# Designing a nanobody against an RRM domain

A proline sits in a loop just past a helix on our target, an RRM domain-containing protein, offering its nonpolar ring to a binder. Nearby lie a phenylalanine, leucines and alanines, bordered by charged side chains.

The target sequence: MRSSAEVRLLVRNIAKGVSSTEIAELFAPFGCDPERIALPRDRRTRRRKGIAYVIVANGRLAAAAIEALQHAVLAEKTVTVEIADERPPKPPRGRRFSAPR

The starting nanobody: QVQLVESGGGLVQAGGSLRLSCAASGINFTILMMGWYRQAPGKERELVAGIVVEYDRTYYADSVKGRFTISRDNAKNTVYLQMNSLKPEDTAVYYCAAVIYVGDIGLYWGQGTQVTVSS

Modelled complex:
């Protein structure tokens, strides 16, 4: 079965000094998009959350990356790799108001 | 269409050493990554060591860091795992794996080689 949809991977336990370049190099064999690696920060504290998001082209490549890189040590910390949860659709903004007739 | 063949496993006393090798064969392929994985009875398969060919970047599981060394030769189709200071906990079937481009990218596995470390 071919997968035509991109898959977002969640990489956990990333040391604070790890760059997006280092993540790109590790995931390059699986065709990751180096320009779409995200290293999110907590909005309030501005500290890195210790996670990264990586995009690969399909589910087969995602499964391969998860199997191959699980528990790899990167910058002295052991990472885990999983499929990122699909976020639920954002609910409609605000409260629903009855429309006038 | 691409085949990986492991060799070098066996029985060894704790504290000893073994060297595993894995050769890739086939036609018109490019190796992007090679690695070693292991599976002990009743446990899931786990990473041991890997190398990303383009960047010559190695990575290891925490349990083997400092004791095992992954390398590849100049031919670049063969990967080695030098295993030193072996412990009974290292007893497992060791699998070579590679990410290979041959018209598309895929993850390929060898047949496995048994490593047994006796106390």
């Amino acid at each position: 079965m071919r997968s035509s949809a991109e898959v977002r991977l969640l990489v956990r336990n990333i040391a604070k000094g790890v760059s997006s370049t280092e993540i790109a190099e590790l995931f390059a064999p699986f065709g990751c998009d180096p320009e779409r690696i995200a290293l999110p920060r907590d909005r309030r504290t501005r500290r890195r959350k210790g996670i990264a998001y990586v995009i690969v082209a399909n589910g087969r490549l995602a499964a391969a990356a998860i199997e191959a890189l699980q528990h790899a040590v990167l910058a002295e910390k052991t990472v885990t790799v999983e499929i990122a949860d699909e976020r639920p659709p954002k609910p409609p903004r605000g409260r629903r108001f009855s429309a006038p007739r | 269409q691409v085949q990986l063949v492991e060799s070098g496993g066996g029985l060894v006393q704790a504290g000893g050493s073994l060297r595993l090798s894995c050769a890739a064969s086939g036609i018109n392929f490019t190796i992007l990554m090679m690695g070693w994985y292991r599976q002990a009875p009743g446990k899931e398969r786990e990473l041991v060591a890997g190398i990303v060919v383009e960047y010559d970047r190695t990575y290891y599981a925490d349990s083997v860091k400092g004791r095992f060394t992954i390398s590849r030769d100049n031919a670049k189709n063969t990967v080695y795992l030098q295993m030193n200071s072996l412990k009974p906990e290292d007893t497992a079937v060791y699998y070579c794996a590679a990410v290979i481009y041959v018209g598309d990218i895929g993850l390929y596995w060898g047949q496995g080689t048994q490593v047994t470390v006796s106390s």

Numbering runs sequentially along each chain, without an antibody scheme. At the start, the binder's L32, M33, V52 and V99 gather around that proline, target P29, drawing on all three binding loops (CDR1 to CDR3). Around them, binder R45, R57, K65 and D104 form salt bridges with target E67, E25, E76 and R60, respectively.

All structures and outcomes here are computed predictions, plausible but untested by experiment. Each mutant is built on the running best, initially the starting nanobody, and compared with it.

1. Q: What do T30I in CDR1 and V52I in CDR2 do together? A: The mutant is predicted to bind worse. Binder position 30 has no steady target contact with either side chain, while position 52 rests against target P29 before and after gaining a carbon. The contacts do not explain the decline, and neither mutation is kept.

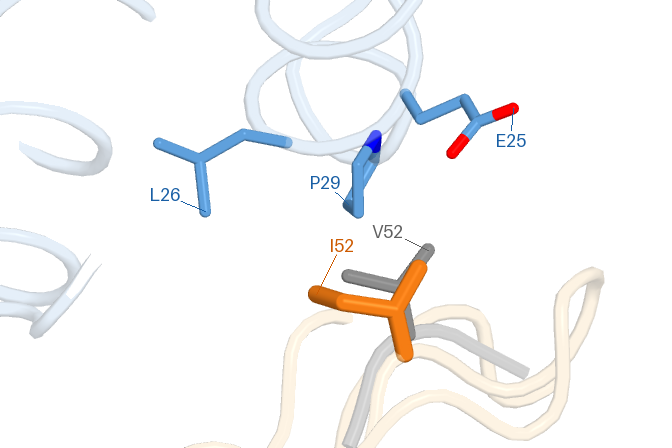
V52I beside target E25, L26 and P29, with the old side chain gray, the new one orange and target residues blue. Here and below, any dashes link polar atoms that lie close in one sampled model; the description keeps to bonds found in a majority of the models.

2. Q: How about L32K in CDR1 with V102N in CDR3? A: The calculation disfavors this pair. Lysine still touches target P29, as its long hydrocarbon stem allows, and binder position 102 stays without a lasting contact. Binder M33 also reaches target L69, so added contact alone is no guarantee of progress. The starting design stands.

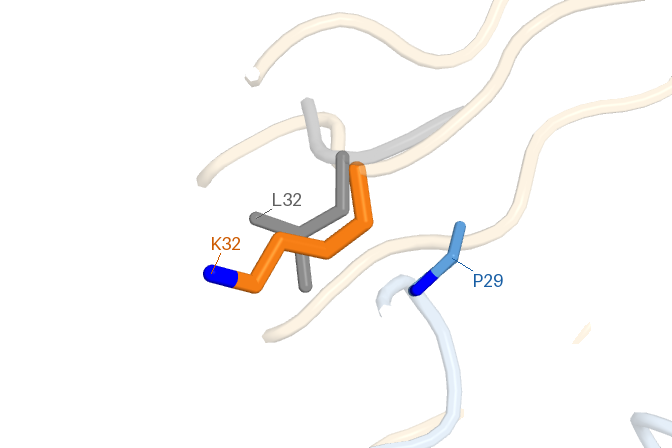
L32K next to target P29.

3. Q: What happens with V53I in CDR2? A: It is predicted to improve binding. Neither side chain steadily touches the target, but nearby binder residues gain ground: V52 meets target L26, and R57 lies against target E22. The larger side chain may act indirectly, adjusting how the loop sits against this helix. This mutant becomes the running best.

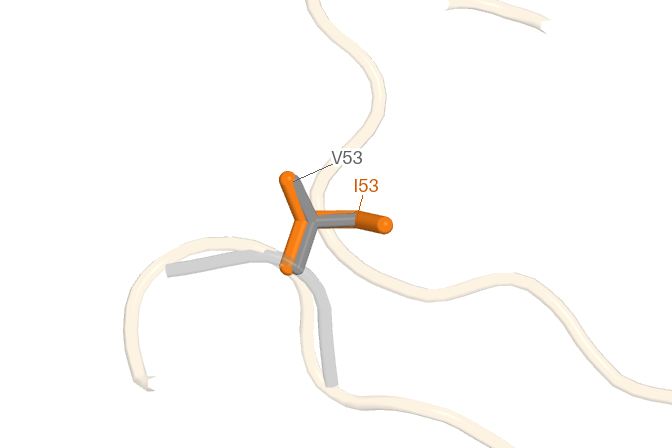
V53I, with no target residue near enough to draw.

4. Q: What does T30I do alone? A: Binding is predicted to be much weaker, and the mutation is dropped. This CDR1 position again makes no steady contact, so the interface offers no direct explanation. Threonine's hydroxyl might help the loop hold its shape or suit its exposure to water.

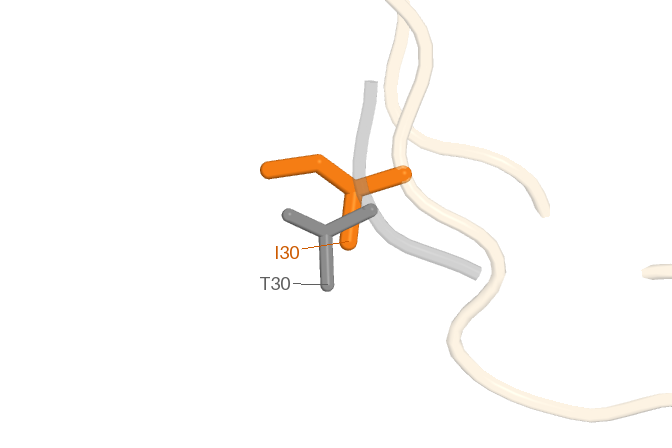
T30I, with no target residue within drawing range.

5. Q: How does M33H in CDR1 fare? A: It is predicted to impair binding severely. Methionine nestles against target P29 and F30, whereas the histidine mutant cannot be placed reliably on the target. A rigid, polar ring probably suits this greasy patch less well than a flexible, nonpolar chain. The binder keeps M33.

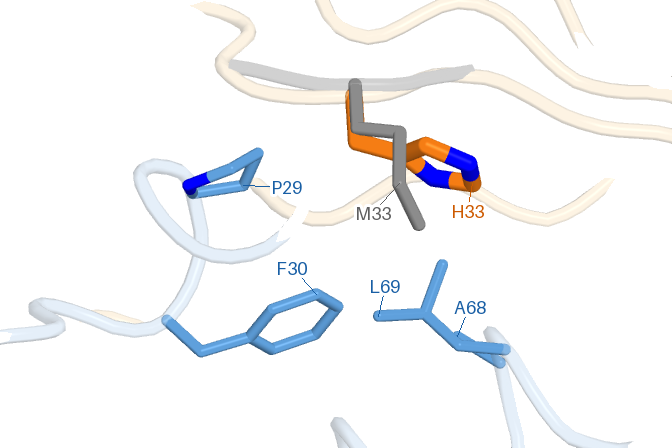
M33H overlaid on the earlier pose, among target P29, F30, A68 and L69.

6. Q: What is the effect of L32R? A: This mutant is predicted to bind more weakly and is set aside. Arginine preserves leucine's contact with target P29, but over in CDR3, the backbone of binder I105 loses its hydrogen bond to target R60. That loss may account for the result.

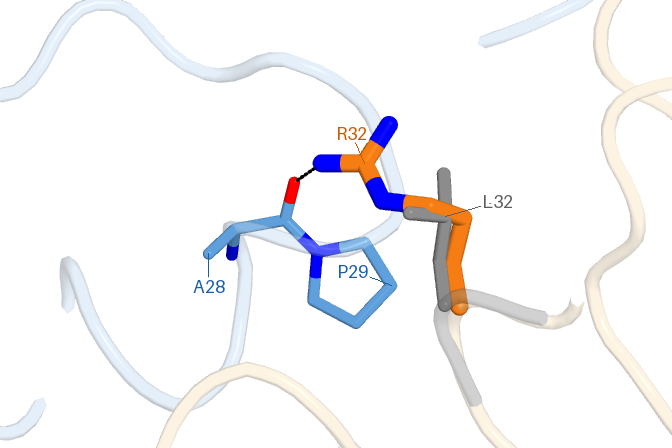
L32R beside target A28 and P29.

7. Q: What comes of combining M33Q, Y55R, D104Y and I105V? A: The calculation strongly disfavors the set, and it is discarded. In the running best, these binder positions meet target P29 and F30, E25, R60, and L61, in that order. No dependable pose emerges for the mutant. D104Y removes the charge that pairs with target R60 and M33Q adds polarity at a nonpolar patch, but their effects cannot be separated from the others.

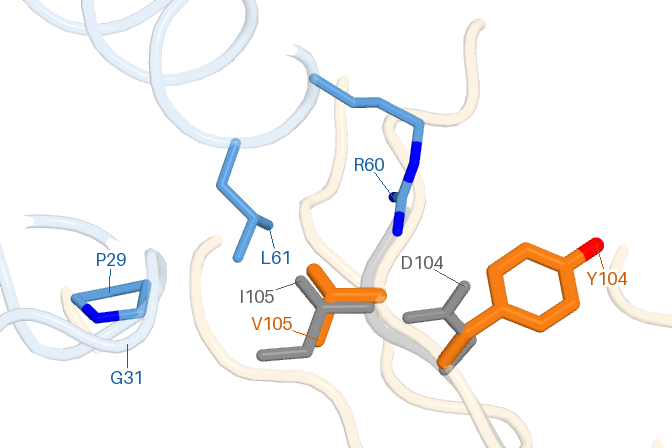
I105V and D104Y overlaid on the earlier pose, near target R60 and L61.

8. Q: And V52I with D56G, both in CDR2? A: Together they are predicted to diminish binding. Binder position 52 holds on to target P29 but loses L26, and binder R57 slips off target E22, undoing the contacts gained with V53I. Position 56 has no steady contact either way, though glycine could loosen the loop. The running best is unchanged.

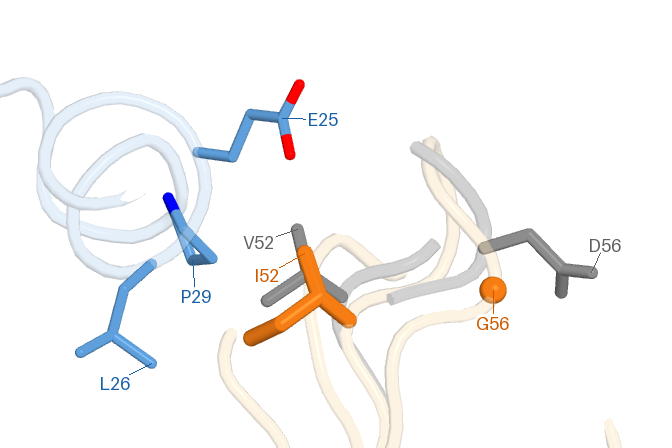
V52I and D56G with target E25, L26 and P29.

9. Q: What if M33H accompanies V52I? A: The mutant is predicted to bind far worse and is not kept. The original side chains cover target L26, P29 and F30 between them, while their replacements leave the binding geometry uncertain. M33H alone behaves similarly, so it could be enough to explain this outcome.

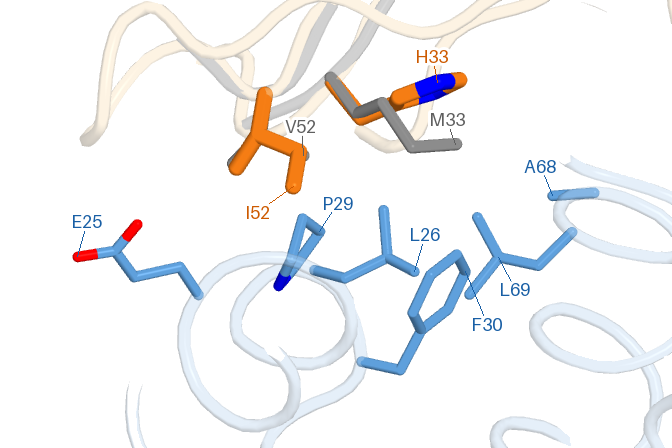
V52I and M33H overlaid on the earlier pose, near target L26, P29 and F30.

10. Q: Where do L32F and the CDR2 mutation Y59L lead? A: They are predicted to impair binding. The nanobody adopts a different pose: its position 32 moves from target P29 to F30, L61 and A64, while its position 59 leaves target L26 and L69 for P29. Adding a ring in one place and removing one elsewhere may alter the overall fit. Both mutations are dropped.

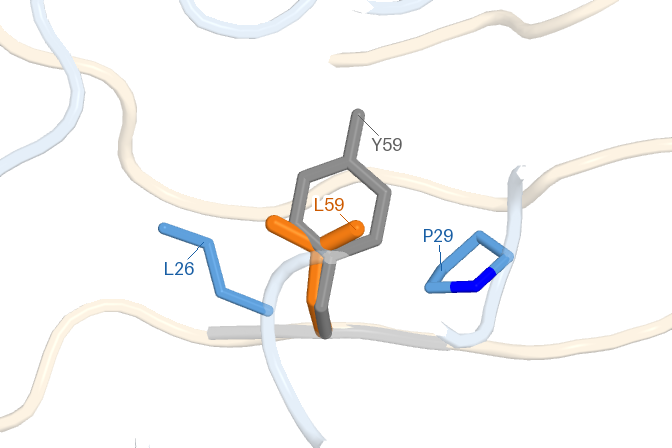
Y59L near target L26 and P29, with the old binder overlaid on the new pose.

11. Q: How do R57Y, Y59L, D104G and I105F perform together? A: Predicted binding is much worse, so none is retained. The mutations remove the charges that pair with target E25 and R60, and reshape side chains lying against target L26, L69 and L61. Lost salt bridges are a plausible cause, but there is no trustworthy pose in which to examine the new residues.

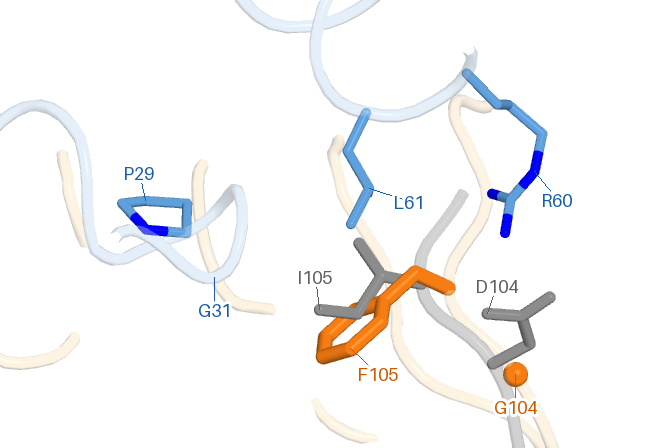
I105F and D104G overlaid on the earlier pose, near target R60 and L61.

12. Q: What about L32K, V52I, V102N and G103N? A: This mutant is predicted to bind far more tightly, and all four mutations enter the running best. Binder K32 still meets target P29, I52 covers target L26 and P29, and neither CDR3 asparagine makes steady contact. Elsewhere, binder R57 and Y101 gain hydrogen bonds to the backbones of target E22 and P29, respectively, although I105 leaves target L61. The loops may be settling differently. Only G103N is new to the series, but it is not tested alone, so the credit belongs to the combination.

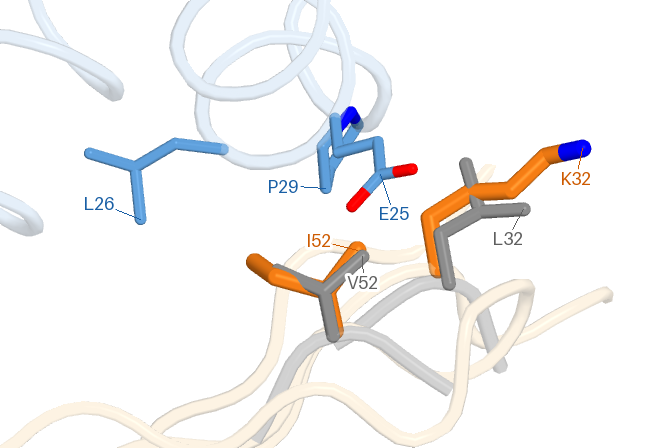
V52I and L32K beside target E25, L26 and P29.

13. Q: What follows from K32Y, I52M, Y55R and Y59W? A: They are predicted to diminish binding sharply. The outgoing residues line target E25, L26, P29, L69 and A72, and the mutant has no clear placement. Larger rings at binder positions 32 and 59 might crowd this surface, though no single mutation can be blamed. The running best stays.

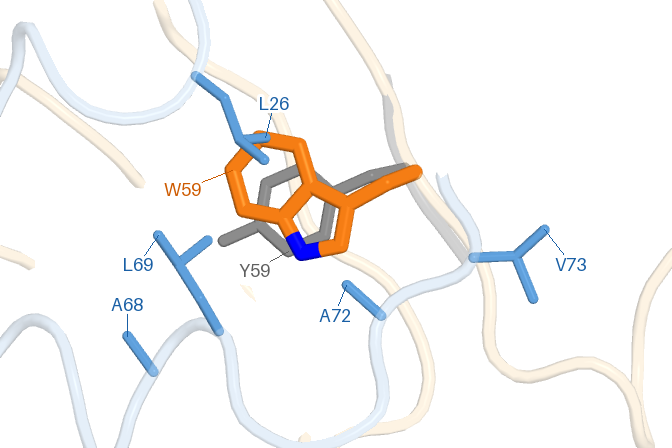
Y59W overlaid on the earlier pose, near target L26, L69 and A72.

14. Q: How does M33H behave in the current background? A: It is again heavily disfavored by the calculation. Methionine touches target P29 here, and with histidine the pose once more becomes unreliable. The same result in two backgrounds suggests a local preference for methionine, which remains in place.

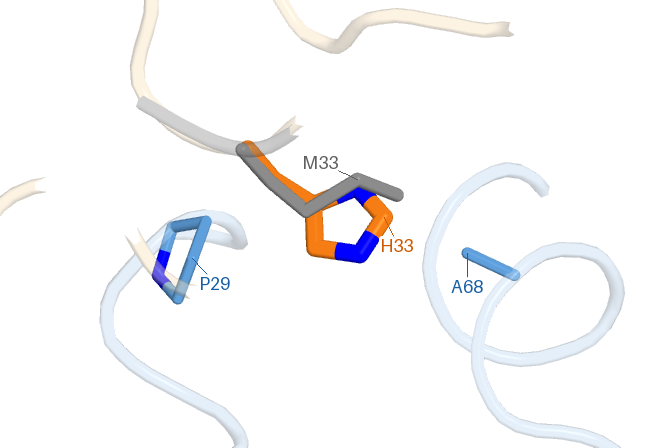
M33H overlaid on the earlier pose, beside target P29 and A68.

15. Q: What do I52R and I105Q bring? A: The pair is predicted to bind much more weakly and is left behind. Binder I52 sits against target L26 and P29, while the I105 backbone bonds to target R60. The new contacts cannot be assigned with confidence. Pushing arginine's charge against nonpolar residues is probably costly, though the glutamine may contribute too.

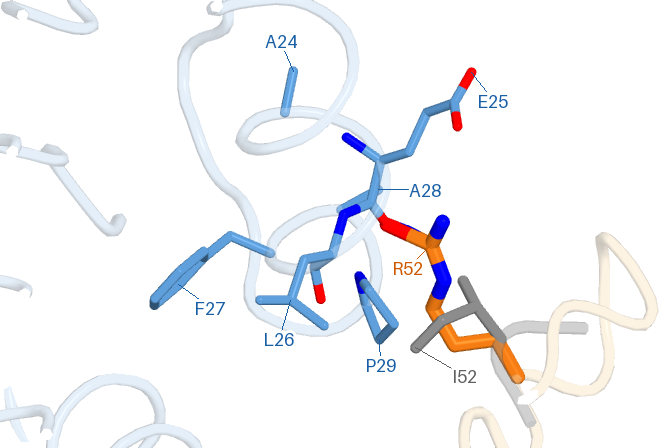
I52R with the target stretch from A24 to P29.

16. Q: What happens when Y59F and Y101F each remove a hydroxyl? A: The change is predicted to boost binding, and both mutations join the running best. Binder F59 retains target L26, L69 and A72, nonpolar neighbors that suit phenylalanine. Binder position 101 loses its contact and hydrogen bond with target P29, and R57 loses its bond to target E22. In exchange, binder M33 reaches target A68, I105 returns to target L61, and K65 regains its salt bridge with target E76. These gains may outweigh the lost bonds, though neither mutation is isolated.

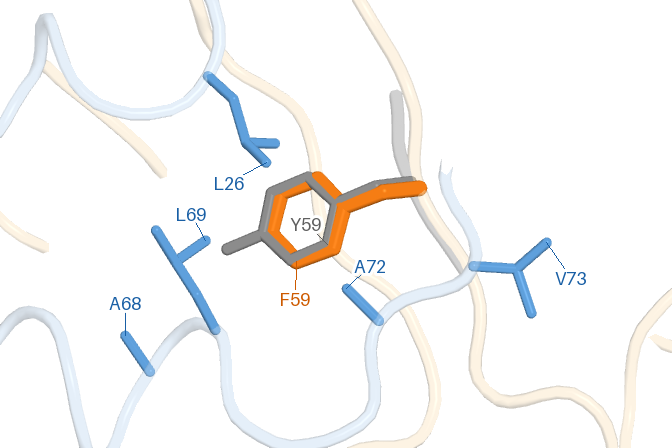
Y59F among target L26, A68, L69, A72 and V73.

17. Q: How does the pair K32L and I52L turn out? A: It is predicted to bind far worse, so K32 and I52 stay. Both of these binder residues touch target P29, with I52 also reaching target L26, whereas the mutant finds no convincing pose. Leucine is accommodated at position 32 in earlier designs, which casts suspicion on the altered branching at 52, although the background differs.

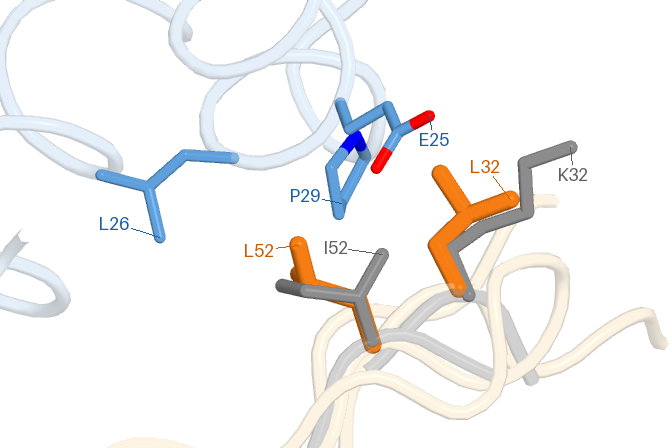
I52L and K32L overlaid on the earlier pose, near target E25, L26 and P29.

18. Q: What results from Y55S, F59Y, D104N and I105L? A: The set is predicted to impair binding greatly and is rejected. Serine removes the ring lying on target E25, tyrosine restores a hydroxyl near target L26, asparagine lacks the charge that pairs with target R60, and leucine changes the shape offered to target L61. With the mutant's pose unresolved, the cost of each is unknown.

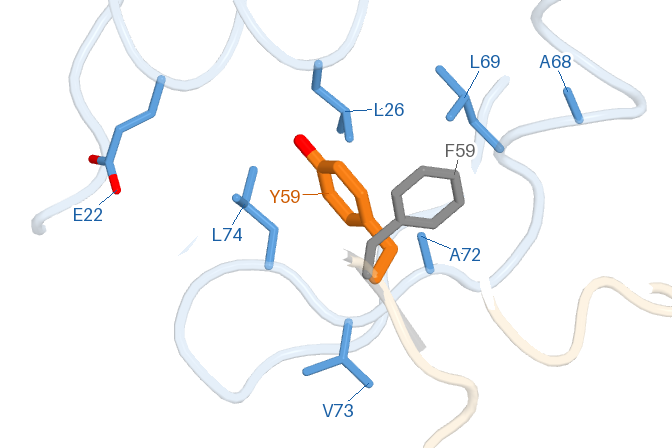
F59Y overlaid on the earlier pose, near target L26, L69 and A72.

The best design overall is mutant 16, which carries L32K, V52I, V53I, Y59F, Y101F, V102N and G103N. It is predicted to bind far better than the starting nanobody, and its modelled interface is a confident one.

Its sequence: QVQLVESGGGLVQAGGSLRLSCAASGINFTIKMMGWYRQAPGKERELVAGIIIEYDRTFYADSVKGRFTISRDNAKNTVYLQMNSLKPEDTAVYYCAAVIFNNDIGLYWGQGTQVTVSS

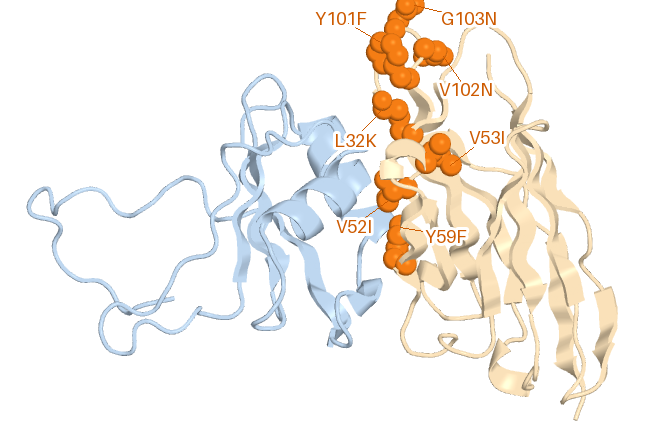
The final complex, with the target pale blue, the binder pale orange and side chains that differ from the start as orange spheres.

For this target, the predictions favor a closely fitted nonpolar center. That means flexible methionine at binder position 33 against target P29 and A68, a beta-branched residue such as isoleucine at 52 over target L26 and P29, and phenylalanine at 59 against target L26, L69 and A72. Binder K32 and V99 complete the cover around the proline.

At the rim, the favored design keeps complementary charges: binder R57, R45 and K65 face target E25, E67 and E76, and binder D104 faces target R60. It also retains binder Y55 on target E25, I105 on target L61, and framework hydrogen bonds from Y37 and Y60 to the backbones of target A68 and V73. None of these is tested individually.

The predictions argue against histidine at binder position 33, isoleucine at 30 and arginine at 32, and against combinations that put charge at 52 or strip away rim salt bridges. They also favor attention to context, since isoleucine at 53 helps without a steady contact of its own, and L32K and V52I come out ahead only as part of a larger set.